Engineer: The target is an acyl-CoA N-acyltransferase from Pseudomonadota.

Target sequence: MMEQNKLRVSTDWQEFDWQLMHEVLSNTYWAKNIPFAVMQKAVQHSLSFALFYETQQVGFARVITDQATFAYLADVFIVESMQGQGLAQFLLNEIVRHPQLQGLRRFLLATKDAHSLYSKFEFKPLQAPEVFMEINVANIYER

Starting minibinder: SRAEVERVIAAFEALYRELLPLATREADQRLMDAGARLRKRHSGSEEIRQRLNDVYVRYGTEAEELRRQ

A model of the two together, with the target as the first chain:
């Protein structure tokens, strides 16, 4: 049984488990083969959240933000052995209530298959997706 | 043992010092691969995990500084 009083969220990137984070993120479909330095730079320049159970990091999320008008939620994961126990919801609750993420005009994310999770936190499909444009670089970390 | 822990960390620190001036993706990956092997070999040691992690923090910060030149 998961003991929720042993959960802790930290934004102090110096205590994050960098080996774990690189192993998980470099094997995701959206950050396949991310170089360590690129990952660490991204984490340091974001408002980044690690979820701990006792001394072990068990989850992560990264918020790209000016902490005033805009935020983008990226790189959300819960370690496989700890999935299915409400930890993603716990982490998201800490994120959406975070003092530095209030008053934003837009809090954006992209997800392939977790729409029901994010809907619990007021995220909705884009009202006007056609006003968004991107430059996409496929396979950016292939060498 | 205490002596084994210090030897493992000293070797990893030596590798970090060798790789840092190169500041390349390949050097970064070599450090990560070496750390992964050490962490797996010493999977019962929280001290080794933490001390390897401290090196990752220093390496990443200093390597980014060098890349900005």
């Amino acid at each position: 049984m998961m003991e929720q009083n042993k959960l802790r969220v930290s934004t102090d990137w110096q205590e994050f488990d960098w080996q774990l984070m690189h192993e998980v993120l470099s094997n995701t479909y959206w950050a396949k083969n991310i170089p360590f330095a690129v990952m660490q730079k991204a984490v340091q320049h974001s408002l980044s959240f690690a979820l701990f159970y006792e001394t072990q990091q068990v989850g992560f999320a990264r918020v790209i933000t000016d902490q005033a008008t805009f935020a983008y939620l990226a790189d959300v994961f819960i370690v496989e052995s700890m999935q299915g126990q409400g930890l993603a919801q716990f982490l998201l609750n800490e994120i959406v209530r975070h003092p530095q993420l209030q008053g934003l005009r837009r809090f954006l994310l992209a997800t392939k298959d977790a729409h029901s999770l994010y809907s619990k936190f007021e995220f909705k499909p884009l009202q006007a997706p056609e006003v968004f444009m991107e430059i996409n670089v496929a396979n950016i970390y292939e060498r | 043992s205490r002596a084994e822990v210090e030897r493992v960390i000293a070797a990893f620190e030596a590798l970090y010092r060798e790789l840092l001036p190169l500041a390349t993706r390949e050097a970064d990956q070599r450090l990560m691969d070496a750390g992964a092997r050490l962490r797996k070999r010493h999977s019962g040691s929280e001290e080794i995990r933490q001390r390897l992690n401290d090196v990752y923090v220093r390496y990443g910060t200093e390597a980014e500084e060098l890349r900005r030149q």

Analyst: Every structure and binding effect here is computed rather than measured.

Engineer: The first round is Y16K, in binder helix 1, where Tyr16 has no stable target contact. Is it favourable?

Analyst: Yes, it is predicted to be favourable and becomes the reference, the design to build on. Lys16 makes no stable contact either. Elsewhere, binder Asp28 gains target Phe36 and binder Val57 gains target Trp18, while some other contacts disappear. Any effect seems indirect.

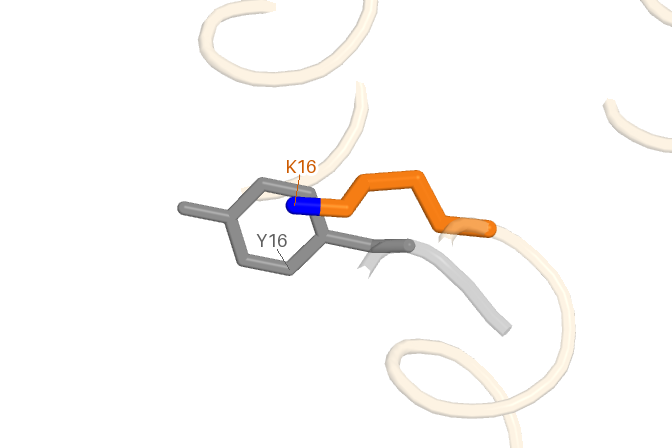
Y16K, with the old side chain gray and the new orange; target residues, otherwise blue, are too distant to draw. In every panel, a dashed line is a polar contact in that particular model; the text follows the consensus of the predictions, so the two can differ.

Engineer: Binder Tyr56, in helix 3, rests against target Gln19 and Phe36. True or false: Y56Q changes binding very little.

Analyst: False; predicted binding deteriorates sharply, and no reliable pose emerges. Glutamine probably cannot replace the ring's broad packing surface.

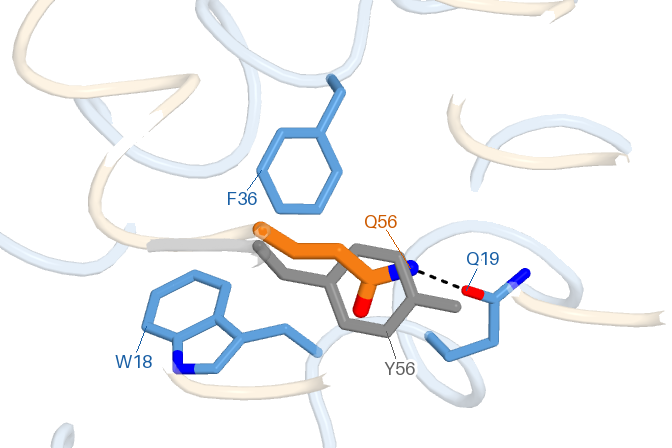
Y56Q with target Trp18, Gln19 and Phe36.

Engineer: How does E46A rank? Binder Glu46, in helix 3, has no persistent target contact.

Analyst: Far below the reference in predicted binding. Ala46 has none either, so the contacts don't explain the drop.

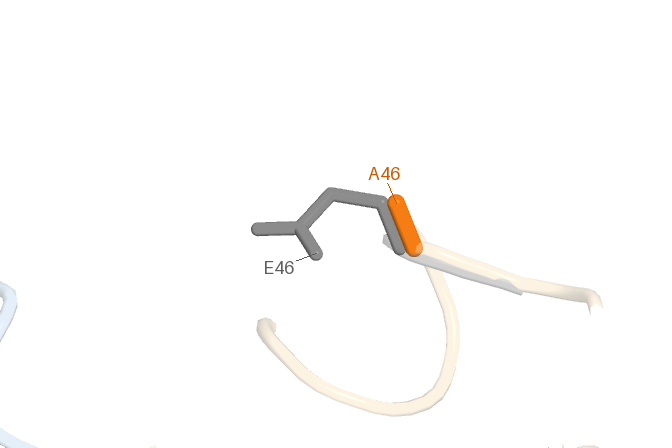
E46A, with no target residue near enough to draw.

Engineer: Does M32L+G60N strengthen binding? Binder Met32, in helix 2, lies against target Gln19 and Phe36; binder Gly60, in helix 3, grazes target Phe36, Ala37 and Gln40.

Analyst: No, modelled binding gets much weaker, with no dependable pose. Branched leucine may fit worse than flexible methionine, or asparagine may suit its site poorly; the effects can't be separated.

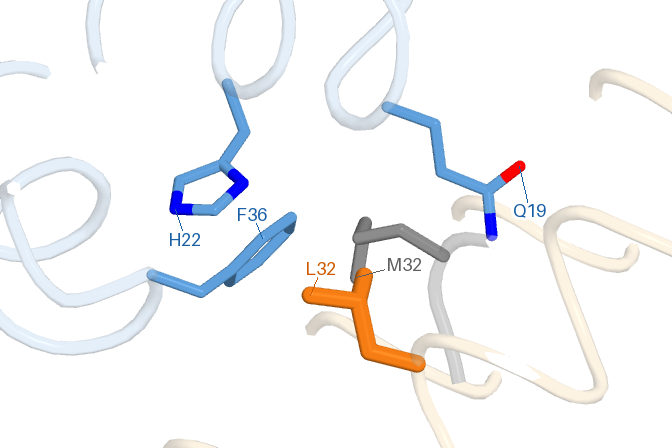
M32L with target Gln19, His22 and Phe36.

Engineer: G60N+T61H changes that glycine and binder Thr61, which hydrogen-bonds to target Gln40. Does the binder attach better?

Analyst: No, it is expected to attach far less well, and its placement is uncertain. Asn60 is a suspect shared with the previous round, but losing threonine's bond could also matter.

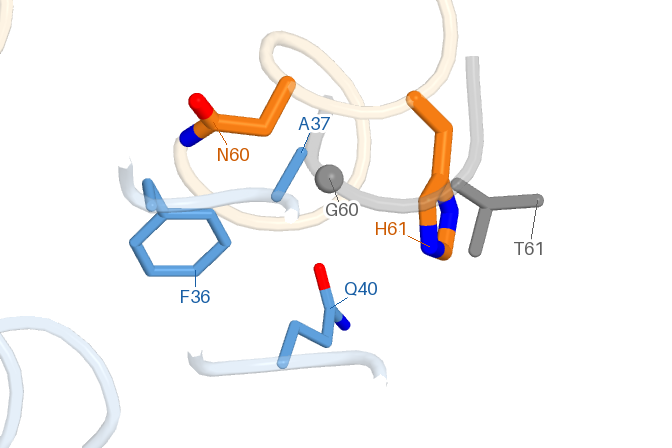
G60N+T61H with target Phe36, Ala37 and Gln40.

Engineer: Is R25L+G60H favourable? Besides that glycine, it replaces binder Arg25 in helix 2, which touches target Asn33 and hydrogen-bonds to target Tyr141's backbone.

Analyst: Yes, the prediction is favourable, and both mutations carry forward. Binder Leu25 meets target Arg143, and binder His60 meets target Phe36, plausibly a useful pairing of rings. The pose shifts: binder Gly35 bonds to target Gln19, and binder Glu46 and Arg49 reach target Thr55, while binder Asp28 leaves target Phe36. Neither mutation can take sole credit.

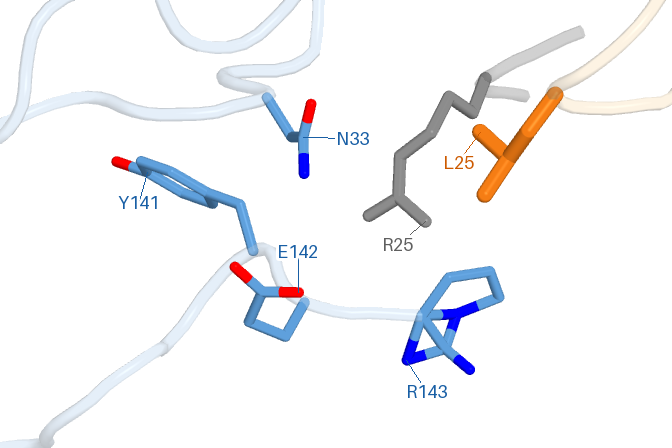
R25L with target Asn33, Tyr141, Glu142 and Arg143.

Engineer: Binder Gly35, in helix 2, makes that hydrogen bond to target Gln19 through its backbone. True or false: G35W changes little.

Analyst: False; computed binding deteriorates greatly, leaving no convincing pose. Tryptophan probably needs more room than this close approach allows.

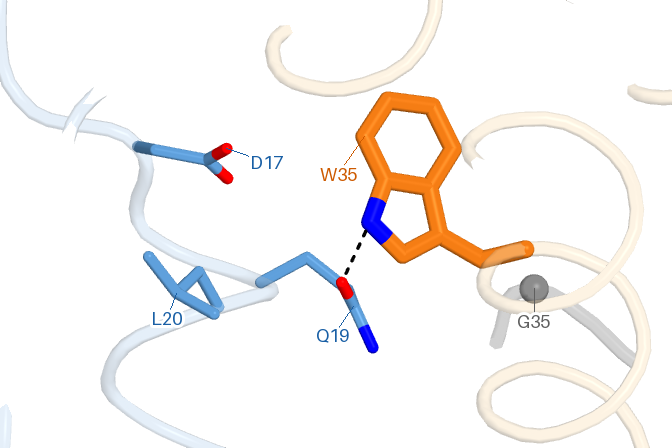
G35W with target Asp17, Gln19 and Leu20.

Engineer: Where does E46Y+R49Q rank? In helix 3, binder Glu46 touches target Thr55, while binder Arg49 hydrogen-bonds to it and contacts target Gln56.

Analyst: Level with the reference in the predictions, so it isn't kept. Tyr46 still touches Thr55, while Gln49 only brushes target Asp17 and Gln56. Added packing, including binder Arg39 against target Gln19, may offset the lost bond.

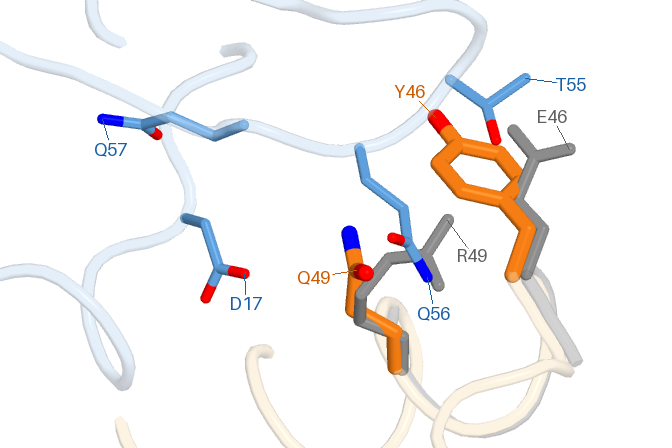
E46Y+R49Q with target Asp17, Thr55, Gln56 and Gln57.

Engineer: Does E46A+H60N strengthen the hold? Binder Glu46 sits against target Thr55, and binder His60 against target Phe36.

Analyst: No, predicted binding is much weaker. Ala46 scarcely reaches Thr55, though Asn60 still meets Phe36. Losing the ring may hurt, but E46A was already damaging alone in the earlier pose.

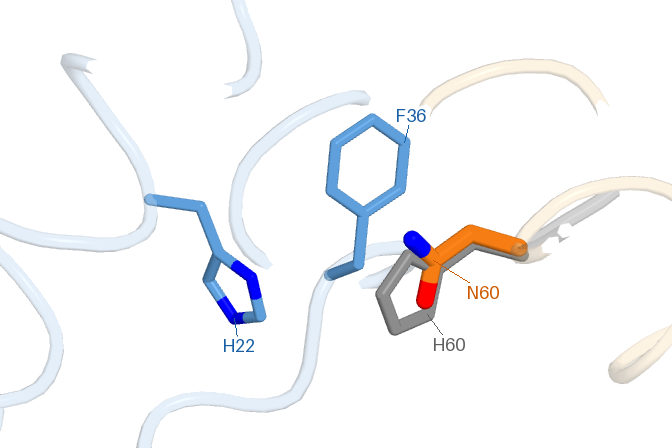
H60N with target His22 and Phe36.

Engineer: Does the binder attach better after L25R+E46N? Its Leu25 contacts target Arg143, and its Glu46 target Thr55.

Analyst: Yes, it is modelled to attach better, and this becomes the reference. Asn46 hydrogen-bonds to Thr55, whose hydroxyl may suit a short amide. Arg25 regains target Tyr141's backbone, despite lying near the like charge of Arg143. Binder Arg39 also picks up target Gln19. The gain belongs to the pair.

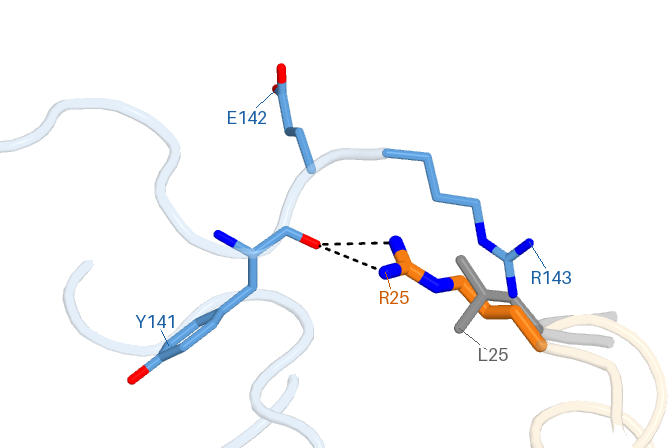
L25R with target Tyr141, Glu142 and Arg143.

Engineer: Binder Arg39, in helix 2, forms a salt bridge with target Asp17 and leans on target Gln19. Is R39M favourable?

Analyst: No, it is predicted to be strongly unfavourable. Methionine keeps the Gln19 contact but cannot form the salt bridge, suggesting that the charge matters.

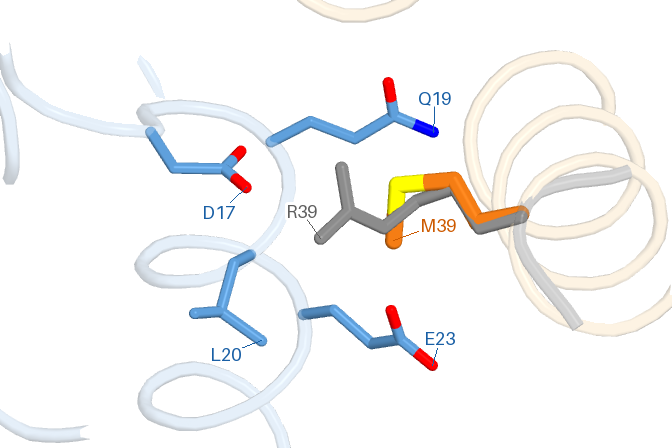
R39M with target Asp17, Gln19, Leu20 and Glu23.

Engineer: Binder Arg25 contacts target Tyr141 and Arg143. True or false: R25G changes binding very little.

Analyst: True, as predicted, and the reference stays. Gly25 has no lasting target contact. Perhaps losing the hydrogen bond is balanced by relief from charge repulsion, or this patch contributes little.

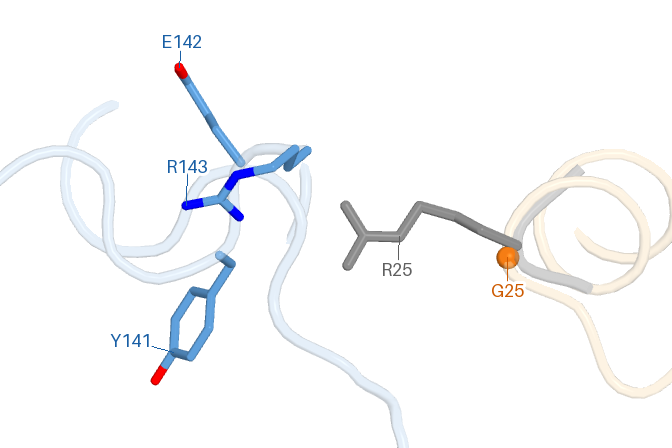
R25G with target Tyr141, Glu142 and Arg143.

Engineer: How does G35N rank, replacing the binder glycine whose backbone bonds to target Gln19?

Analyst: Far below the reference in computed binding. Asn35 presses against Gln19 without that backbone bond, and new hydrogen bonds elsewhere don't compensate. The side chain probably disturbs a close fit.

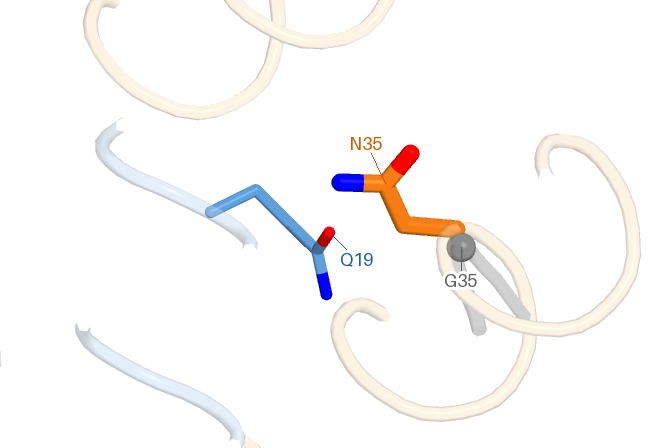
G35N with target Gln19.

Engineer: Does R25E+Y56G strengthen binding? Binder Arg25 meets target Tyr141 and Arg143; binder Tyr56 nestles among target Gln19, His22 and Phe36, hydrogen-bonding to His22.

Analyst: No, expected binding is far weaker, without a trustworthy pose. Losing the ring is the likelier cause, given Y56Q and R25G, though glutamate's effect isn't isolated.

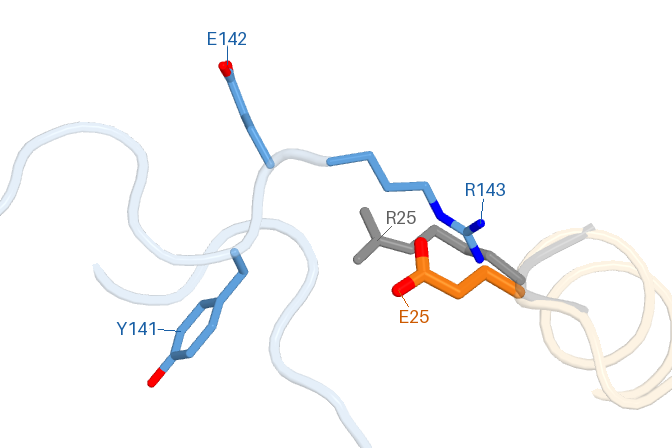
R25E, laid onto the earlier design's pose, with target Tyr141, Glu142 and Arg143.

Engineer: G35A+Y56F alters the binder glycine bonded to target Gln19 and the tyrosine bonded to target His22. Is attachment better?

Analyst: No, predicted attachment is much poorer. Ala35 keeps its backbone bond. Phe56 keeps target Gln19 and Phe36 but loses His22, and binder Met32 loses target Glu23. The missing hydroxyl, the added methyl or both could be responsible.

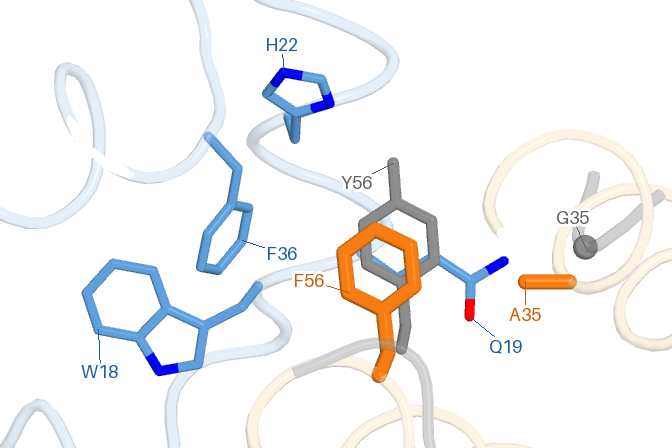
G35A+Y56F with target Trp18, Gln19, His22 and Phe36.

Engineer: Is R25T favourable, given binder Arg25's contacts with target Tyr141 and Arg143?

Analyst: It is neutral in the predictions, so arginine stays. Thr25 touches Arg143 without bonding to Tyr141, again suggesting that bond is dispensable.

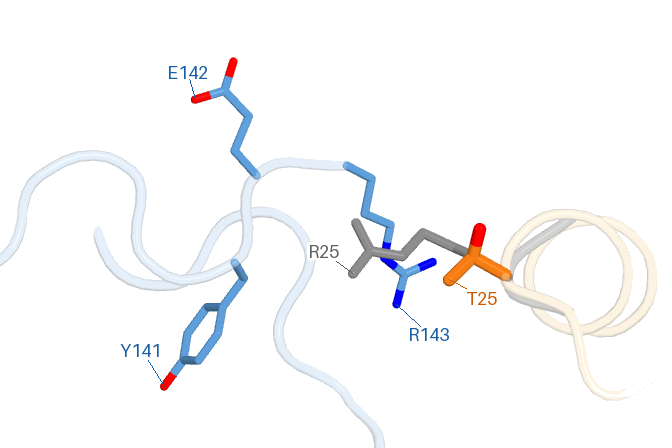
R25T with target Tyr141, Glu142 and Arg143.

Engineer: True or false: G35L, where the binder's backbone bonds to target Gln19, changes little.

Analyst: False; modelled binding deteriorates severely. The bond survives, and binder Arg49 even gains a salt bridge to target Asp17, but binder Met32 loses target His22 and Glu23. Leucine's bulk may unseat helix 2.

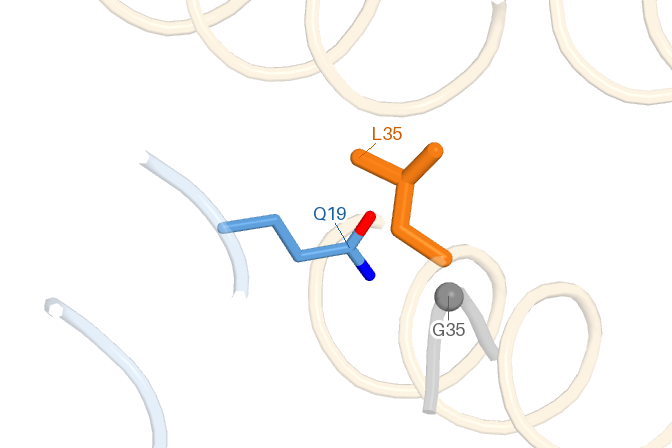
G35L with target Gln19.

Engineer: Which design is best overall?

Analyst: The reference from round ten, carrying Y16K+E46N+G60H, with Arg25 restored. It is predicted to bind far better than the start, with a confidently modelled interface.

Its sequence: SRAEVERVIAAFEALKRELLPLATREADQRLMDAGARLRKRHSGSNEIRQRLNDVYVRYHTEAEELRRQ

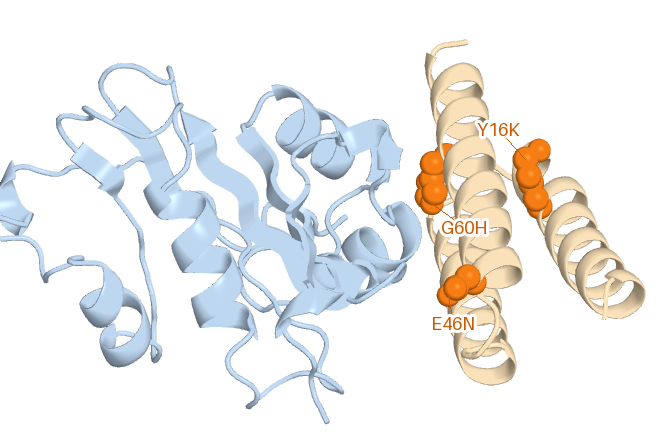
The final complex, target pale blue and binder pale orange, with side chains that differ from the start as orange spheres.

Engineer: What does this target want from a binder?

Analyst: The predictions favour helices 2 and 3 fitting closely around target Asp17, Gln19, His22 and Phe36. On binder helix 2, that means glycine at 35 beside Gln19, positively charged arginine at 39 for Asp17, and probably flexible methionine at 32 against target His22 and Glu23.

On helix 3, they favour tyrosine at 56, offering both a ring and a hydroxyl. Binder Asn53 bonds to the backbone of target Trp18 and Gln19, and binder Val57 rests on Trp18, though neither is varied. Histidine at 60 against Phe36 and asparagine at 46 for target Thr55 look useful, but each arrives with another mutation. Away from the interface, lysine beats tyrosine at binder position 16, while position 25, by the target's tail, tolerates glycine or threonine.

The predictions argue against any side chain at binder position 35, removing the charge at 39 or the tyrosine at 56, alanine at 46 and, less certainly, asparagine at 60.